Nanobody variants against the endoribonuclease YoeB

The target is YoeB from Actinomycetes: MSLRIVFTPHAWQEYDTWLRHDTKMARRISKLIIDVQRDPHGTGLGKPELLKGPLAGWSSRRINDEHRLIYRVRGDNLEIAACHGHYEDK

The starting nanobody, numbered sequentially along its chain: QVQLVETGGGLVQAGGSLRLSCATSGFILALFNMGWYRQAPGKERELVASITTSGSTNYADSVKGRFTISRDNAKNTISLEMNSLKPDDTAVYYCNIILGPPGGGQNWGQGTQVTVSS

In silico complex, binder last:
């Protein structure tokens, strides 16, 4: 069975905003989510990275130079925590 | 649903102290820089304290040395310790994500009233 895609309310607000204002970006985010769903721990689109420090346990993929998809797998869920902006590992 | 619930305000004499608390939900707190804002009647909302995901802090000049922002990601809580309060600190205080999500307005709580009497 495929992982269930679960947006936090915040991540959903970000994705919905992309759908309303930049459909090209929304399609890229959707493509990344599907790629993660197929192989969440492998190498795929957007240069997957494990986050460090206070963000340990989360993973990142590039949407573009400015924006990242932040996600993790918990049980049967692929949790999406963000799809706008980025953060610096420290 | 993204929620921010501010508590801890009240009426205090000048020179007194208060500790504000912000309970967050609907987002993963550890991922976001956070701030405390305030809004006095007839004024624009202003950022008075911020804290990054790594714990670095910044303060408006008017509160520097008197206010301390902190975060507890495990408890989904942001705090503001306010010391040496002045009448000019009278405002409704709000917490929020800094550089919040695009589109639709930011999700603001009701805020907590701080009133400093002389």
């Amino acid at each position: 069975m495929s992982l269930r895609i679960v947006f936090t309310p915040h991540a959903w607000q970000e994705y919905d905003t992309w759908l309303r204002h930049d459909t090209k970006m929304a399609r890229r985010i959707s493509k990344l989510i599907i790629d993660v769903q197929r192989d969440p721990h492998g190498t795929g689109l957007g240069k997957p990275e494990l986050l460090k420090g206070p963000l340990a346990g989360w993973s990142s993929r590039r949407i573009n130079d400015e924006h990242r998809l932040i996600y993790r797998v918990r049980g049967d869920n692929l949790e999406i925590a963000a799809c706008h902006g980025h953060y610096e590992d420290k | 649903q993204v929620q921010l619930v501010e508590t801890g305000g009240g009426l205090v004499q000048a020179g007194g102290s208060l500790r504000l608390s912000c309970a967050t939900s609907g987002f993963i707190l550890a991922l976001f820089n956070m701030g405390w804002y305030r809004q006095a009647p007839g004024k624009e909302r202003e950022l008075v304290a911020s804290i990054t995901t790594s714990g670095s802090t910044n303060y408006a000049d008017s509160v520097k040395g008197r206010f301390t922002i902190s975060r507890d990601n495990a408890k989904n809580t942001i705090s503001l310790e306010m010391n040496s309060l002045k009448p000019d600190d009278t405002a409704v205080y709000y917490c929020n994500i800094i550089l919040g999500p695009p589109g639709g307005g930011q999700n603001w709580g009701q805020g907590t009233q701080v009133t400093v009497s002389s």

All structures and binding outcomes described here come from prediction, and none has been measured.

1. The first variant makes two edits in CDR1, G26S and L31Y. Gly26 shares a main-chain hydrogen bond with the target's His10, while Leu31 rests against the target's Leu55 and Ile70. Predicted binding is sharply reduced, and the starting design remains the incumbent. The variant has no reliable placement on the target, so there are no new contacts to inspect. Tyrosine may fit poorly where leucine meets two aliphatic side chains, or the loop may need glycine's backbone freedom at 26.

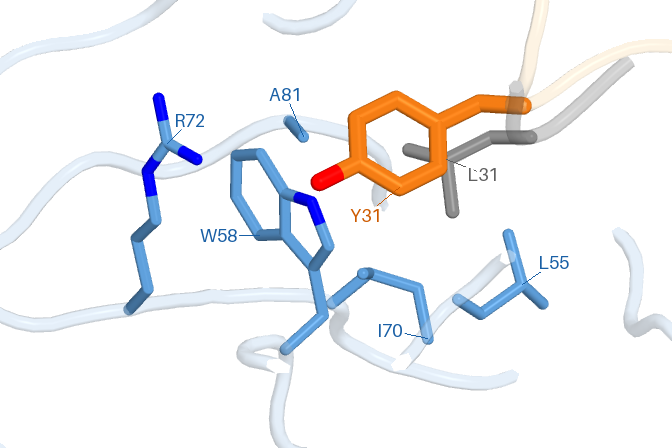
L31Y in superposed models near the target's Leu55, Trp58, Ile70, Arg72 and Ala81, with the old side chain gray, the new one orange and target residues blue. These views use one predicted model apiece and draw its polar contacts as dashes; the discussion ignores those that don't recur across predictions.

2. Next come S54W in CDR2 and P102N in CDR3. Ser54 only grazes the target's Lys90, and Pro102 lies against its His84. The variant underperforms badly in silico, with no dependable binding geometry, and is dropped. Tryptophan adds a great deal of bulk at a polar edge of the site, and asparagine gives up the ring that restrains the CDR3 backbone. Either could be responsible.

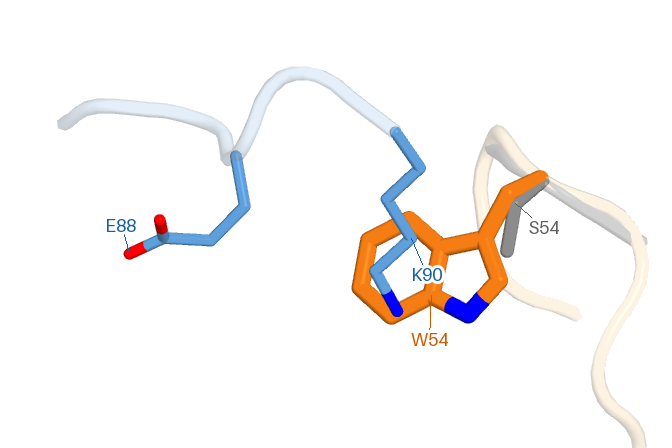
S54W in superposed models, beside the target's Glu88 and Lys90.

3. L31V shortens the side chain that meets the target's Leu55 and Ile70, and S54M replaces the serine at the fringe of its Lys90. The pair is predicted to destabilize the complex severely and is not kept. No trustworthy arrangement emerges. Valine is still hydrophobic, but it is a carbon shorter and branches next to the backbone, so it may not reach the surface that leucine covers. The methionine's share in the loss is unknown.

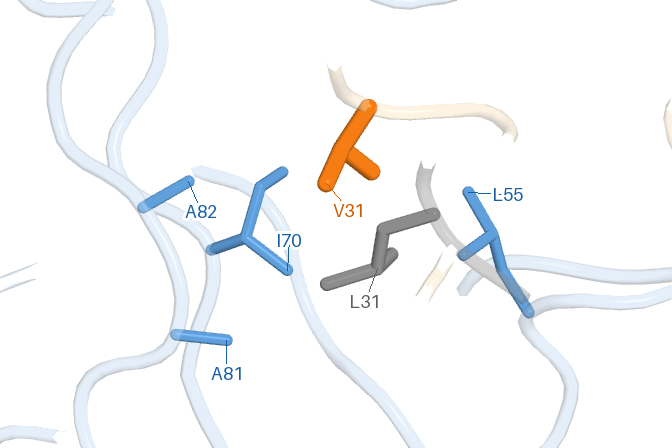
L31V with the target's Leu55, Ile70, Ala81 and Ala82.

4. This variant combines G26L and I28V in CDR1. Gly26 supplies the backbone hydrogen bond to the target's His10, and Ile28 touches its Thr8 and Trp58. Predicted binding falls steeply, leaving the incumbent in place. With the complex unresolved, I can only infer a cause: a side chain at 26 may distort the stretch of backbone that meets His10, and valine offers Trp58 less hydrophobic surface.

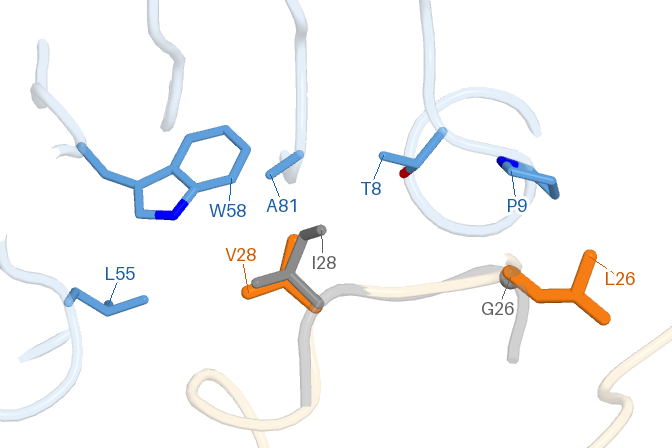
I28V and G26L among the target's Thr8, Pro9, Leu55, Trp58 and Ala81.

5. F32Q in CDR1 is paired with T53G in CDR2. Phe32 leans on the target's His10, whereas Thr53 makes only marginal contact with its Pro54. The variant outperforms the starting design in silico and becomes the incumbent, carrying both edits forward. Gln32 now hydrogen-bonds to His10, and Gly53 has no persistent partner. Unedited residues also change their contacts: the binder's Ala30 gains the target's Leu55, Leu31 gains Ala81 and Pro101 gains Glu14, although Ile28 loses Thr8. This suggests that the loops settle a little differently once two side chains are trimmed, but neither edit can be credited alone.

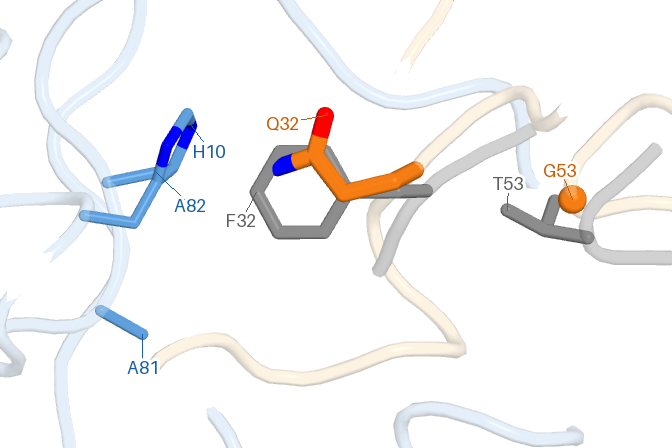
F32Q and T53G, shown with the target's His10, Ala81 and Ala82.

6. The edits here are L31Q and P102L. In the incumbent, Leu31 nestles among the target's Leu55, Ile70, Ala81 and Tyr87, while Pro102 just brushes its Thr17, His21 and His84. Predicted binding is greatly reduced, and neither edit stays. The variant finds no convincing position on the target. Glutamine would put an amide in a largely nonpolar pocket, where it probably cannot replace the hydrogen bonds it makes with water. Losing the proline may add to the cost.

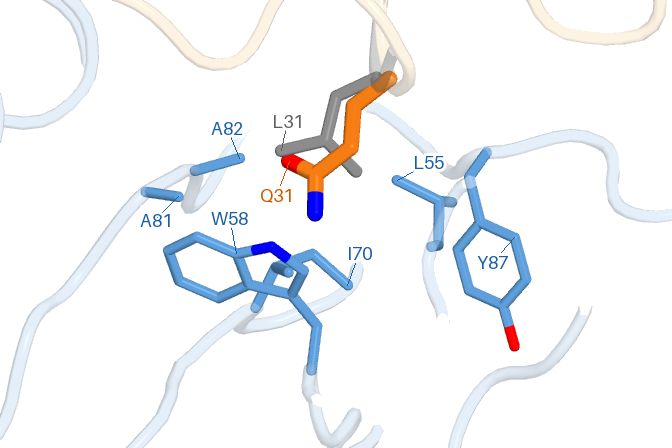
L31Q in superposed models, surrounded by the target's Leu55, Trp58, Ile70, Ala81, Ala82 and Tyr87.

7. F27L removes a CDR1 aromatic ring that contacts the target's His10, and P102A replaces the proline lying loosely along its Thr17, His21 and His84. In silico the variant underperforms by a wide margin, yielding no credible complex, and is set aside. Phe27 may both back the histidine and support the fold of CDR1. Pro102's light contacts explain little, so any contribution it makes is more likely through the shape of CDR3.

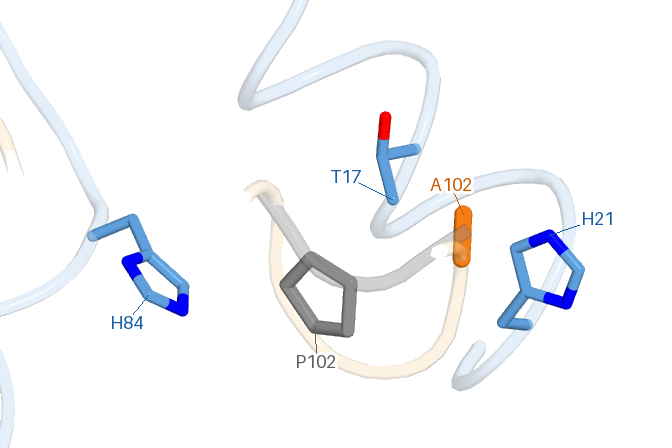
P102A next to the target's Thr17, His21 and His84.

8. L31N changes the leucine held by the target's Leu55, Ile70, Ala81 and Tyr87, while G53I adds a branched side chain at a CDR2 position with no consistent target contact. These edits are predicted to destabilize the complex strongly, so the incumbent stands. The binding mode is left undefined. Asparagine is close to leucine in shape but polar, which would suit this pocket poorly. Isoleucine could also crowd the space left by removing Thr53.

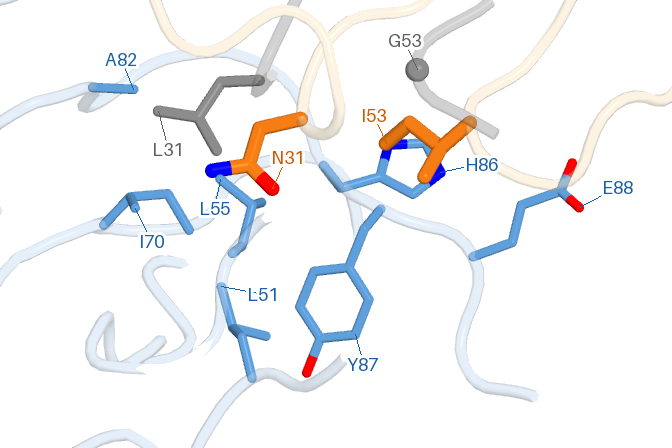
L31N and G53I with the target's Leu51, Leu55, Ile70, Ala82, His86, Tyr87 and Glu88.

9. Two glycines are replaced in G26N and G103Y. Gly26 pairs through its backbone with the target's His10, and Gly103 in CDR3 skims its His21. The result is a large drop in predicted binding, with no well-defined complex, and both edits are discarded. Asparagine can often adopt the unusual backbone angles that glycine favors, but that is not enough in this combination. Position 26 may have no room for a side chain, or tyrosine may disrupt the CDR3 turn.

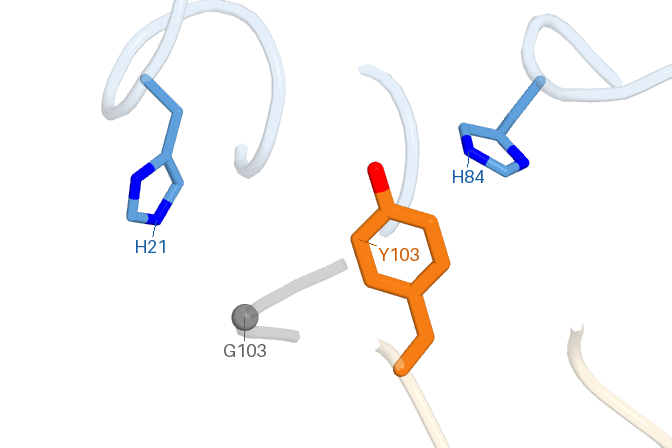
G103Y in superposed models, near the target's His21 and His84.

10. I28D and Q32L both fall in CDR1, where Ile28 sits against the target's Trp58 and Gln32 hydrogen-bonds to its His10. The variant heavily underperforms the incumbent in silico and is not retained. Its placement is too uncertain to read contacts from. Aspartate would press a charge against the tryptophan in place of a hydrophobic contact, which seems the likelier problem. Leucine cannot make glutamine's hydrogen bond, but this pairing does not show whether that matters.

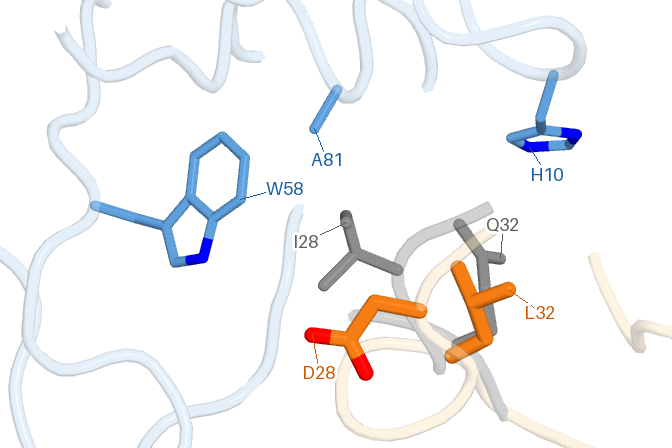
Q32L and I28D in superposed models, with the target's His10, Trp58 and Ala81.

11. G26K puts a long, charged side chain on the residue whose backbone bonds to the target's His10. Alongside it, S54A removes the hydroxyl from a serine in slight contact with the target's Glu88. Predicted binding is much weaker, and the incumbent is unchanged. Again no reliable complex forms in the model. Four quite different replacements for Gly26 have now fared alike, which points toward a need for glycine itself, though each came with a second edit.

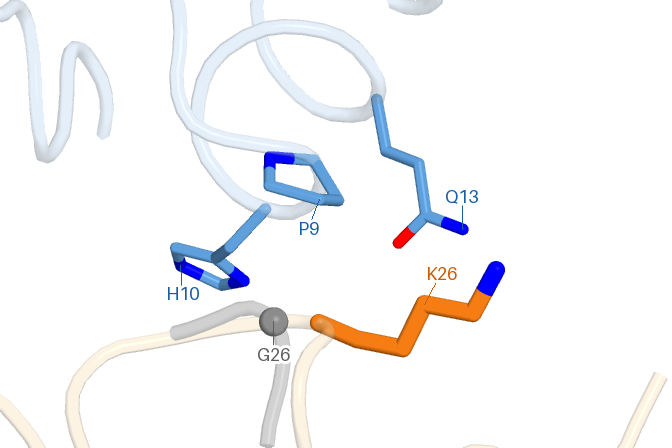
G26K beside the target's Pro9, His10 and Gln13.

12. L31V returns, this time with N107T in CDR3. Leu31 contacts the target's Leu55, Ile70, Ala81 and Tyr87, and Asn107 hydrogen-bonds to its Gln13. The variant is predicted to destabilize the complex markedly and is abandoned, having no secure position on the target. Valine at 31 has now done poorly with two different partners, consistent with an underfilled pocket. Threonine may also be too short to reach Gln13.

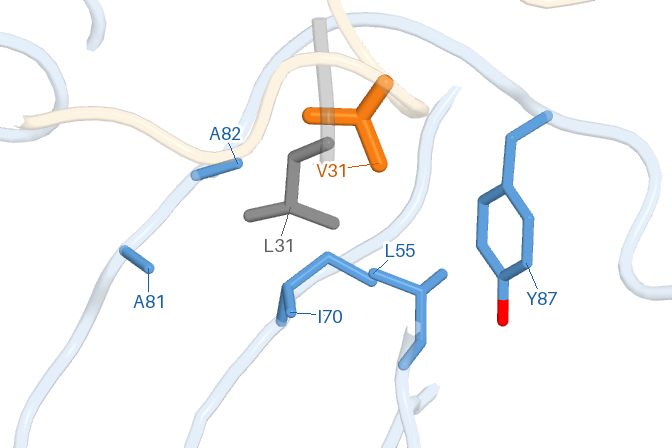
L31V amid the target's Leu55, Ile70, Ala81, Ala82 and Tyr87.

13. Q32Y and P101F introduce aromatic rings in CDR1 and CDR3. Gln32 hydrogen-bonds to the target's His10, and Pro101 lies on its Glu14 and Thr17, all three in a helix. Predicted binding is improved, and this variant takes over as the incumbent with both edits. Tyr32 rests on His10 and forms hydrogen bonds to Glu14 and the backbone of Ala81. Phe101 keeps the proline's two contacts and extends to the target's His84. Both larger side chains appear to span the gap between the helix and neighboring parts of the target, although their contributions cannot be separated.

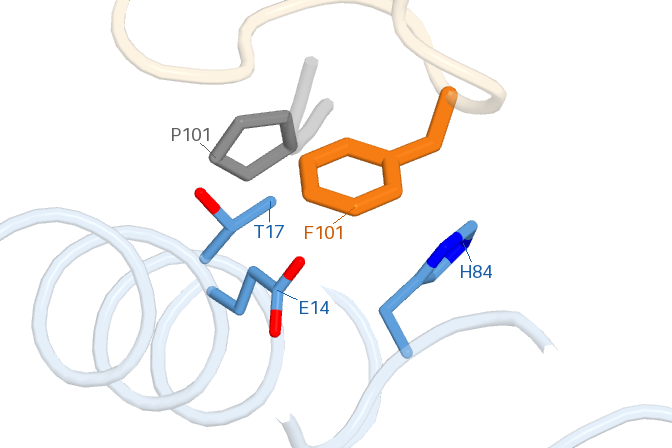
P101F in superposed models, with the target's Glu14, Thr17 and His84.

14. Y32L is combined with G104L in CDR3. Tyr32 touches the target's His10 and hydrogen-bonds to its Glu14 and Ala81 backbone, while Gly104 hardly reaches its Thr17. The edits are predicted to stabilize the complex, and both pass into a new incumbent. Leu32 keeps only the His10 contact, Leu104 lies across Gln13 and Glu14, and Phe101 now also meets the target's Trp18. The binder's Asn107 loses its hydrogen bond to Gln13. Broader nonpolar coverage of the helix, including the methylene groups of its polar side chains, seems to outweigh three lost hydrogen bonds. Leucine is evidently tolerated at 32 here, which casts more suspicion on I28D in variant 10.

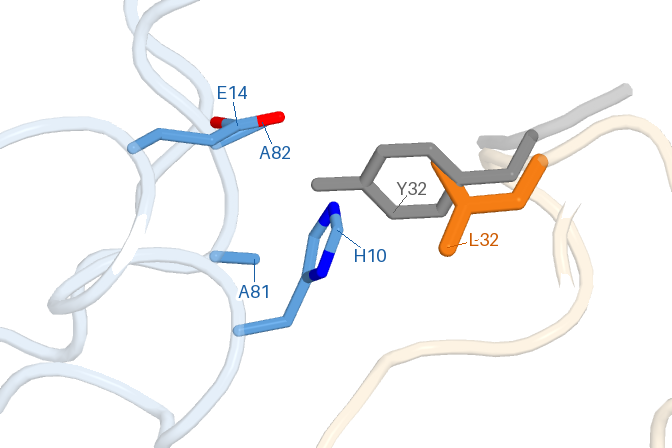
Y32L with the target's His10, Glu14, Ala81 and Ala82.

15. I28F and L32W enlarge two CDR1 side chains. Ile28 currently contacts the target's Trp58 and Ala81, and Leu32 contacts its His10. This variant underperforms drastically in silico, with no settled binding mode, and the incumbent holds. Position 32 has accommodated phenylalanine and tyrosine, so aromatic character alone is an unlikely explanation. The larger indole may exceed the available space, or a rigid ring at 28 may fit badly against Trp58.

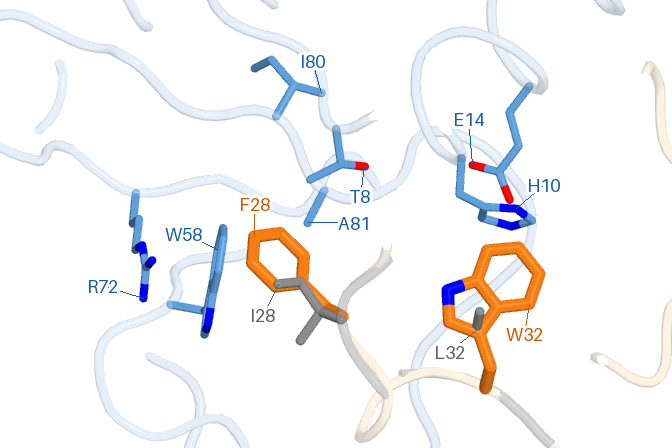
I28F and L32W in superposed models, among the target's Thr8, His10, Glu14, Trp58, Arg72, Ile80 and Ala81.

16. The next pair is L31D and I98A. Leu31 occupies the pocket formed by the target's Leu55, Ile70, Ala81 and Tyr87, whereas Ile98 in CDR3 has no lasting contact with the target. Predicted binding is reduced substantially, and the variant is rejected. No reliable interface remains to examine. Burying a carboxylate among these residues should be costly, and trimming Ile98 could separately weaken the internal support of the binder's loops.

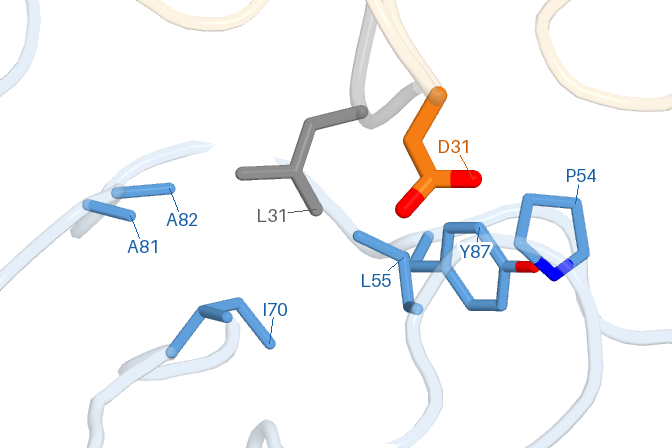
L31D in superposed models, with the target's Pro54, Leu55, Ile70, Ala81, Ala82 and Tyr87.

17. A30G removes the CDR1 methyl group that meets the target's Pro54 and Leu55, and N107R lengthens a residue now only faintly touching its Gln13. Together they are predicted to destabilize the complex greatly, and neither is adopted. The model cannot place this variant with any certainty. Glycine would sacrifice a small hydrophobic contact and loosen the backbone right beside Leu31, while arginine might crowd the helix.

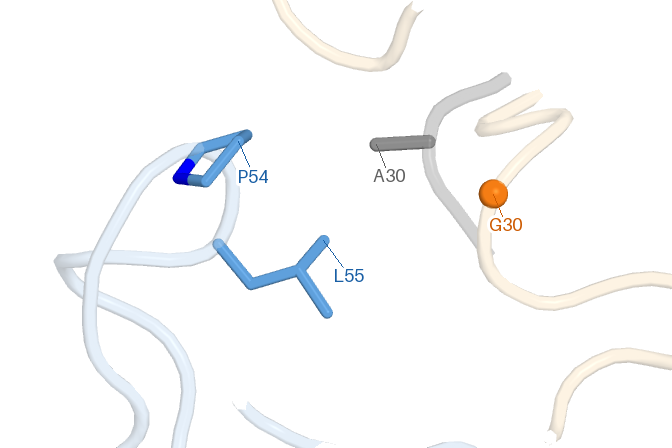
A30G against the target's Pro54 and Leu55.

18. G26S and L31I revisit the glycine that hydrogen-bonds to the target's His10 and the leucine enclosed by its Leu55, Ile70, Ala81 and Tyr87. The variant falls far below the incumbent in silico, lacks a dependable fit and is dropped. Isoleucine matches leucine in size and hydrophobicity, so the pocket may be sensitive to where the side chain branches. However, G26S also appeared in variant 1 and could account for the loss by itself.

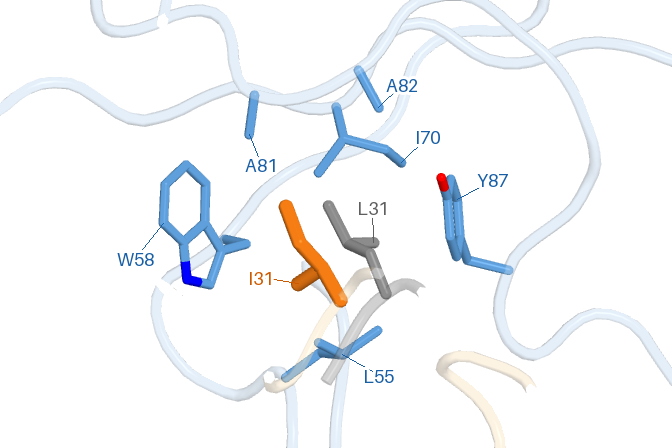
L31I with the target's Leu55, Trp58, Ile70, Ala81, Ala82 and Tyr87.

The best design overall is variant 14, which differs from the start by F32L, T53G, P101F and G104L. Its predicted binding is much improved over the starting design, and its interface is modelled with confidence.

Its sequence is: QVQLVETGGGLVQAGGSLRLSCATSGFILALLNMGWYRQAPGKERELVASITGSGSTNYADSVKGRFTISRDNAKNTISLEMNSLKPDDTAVYYCNIILGFPGLGQNWGQGTQVTVSS

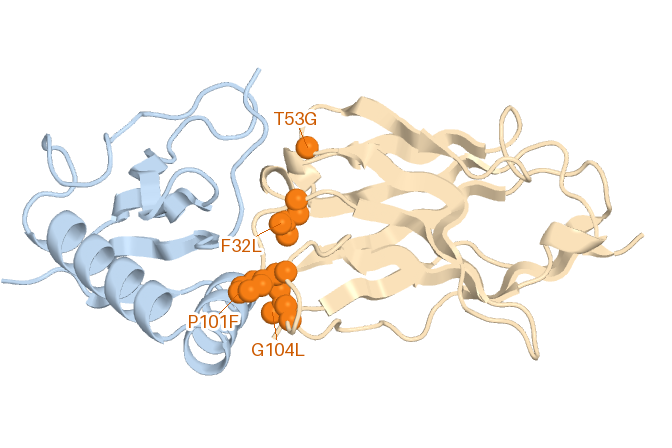
The whole final complex, with the target pale blue, the binder pale orange and side chains that differ from the start as orange spheres.

The predictions favor a binder that covers two neighboring surfaces of YoeB with well-fitted, mostly nonpolar side chains. One is the hydrophobic patch around the target's Leu55, Trp58, Ile70, Ala81 and Tyr87. The binder's Leu31 sits at its center, flanked by Ile28 on Trp58 and Ala81 and by the small Ala30 on Pro54 and Leu55. Every variant that replaces one of these three fares much worse, even with a conservative substitution.

The other surface is the target's helix from Pro9 to Trp18. Its His10 is surrounded by the binder's Val2, Phe27, Leu32 and Ile97 and bonds to the backbone of Gly26, a position best left as glycine. Position 32 is more permissive, with glutamine, tyrosine and leucine each appearing in an improved variant. Farther along, the predictions favor large hydrophobic residues in CDR3: Phe101 across the target's Glu14, Thr17, Trp18 and His84, and Leu104 across its Gln13 and Glu14. At the edge, the binder's small, polar Ser54 hydrogen-bonds with the target's Glu88 and Lys90, next to a glycine at binder position 53.

The changes to avoid, on these predictions, are polar, charged or reshaped side chains at binder positions 28 and 31, any side chain at 26, and probably the loss of Pro102 or Ser54. Because every variant carries two edits, these preferences are inferred from recurring patterns, and no single substitution has been tested alone.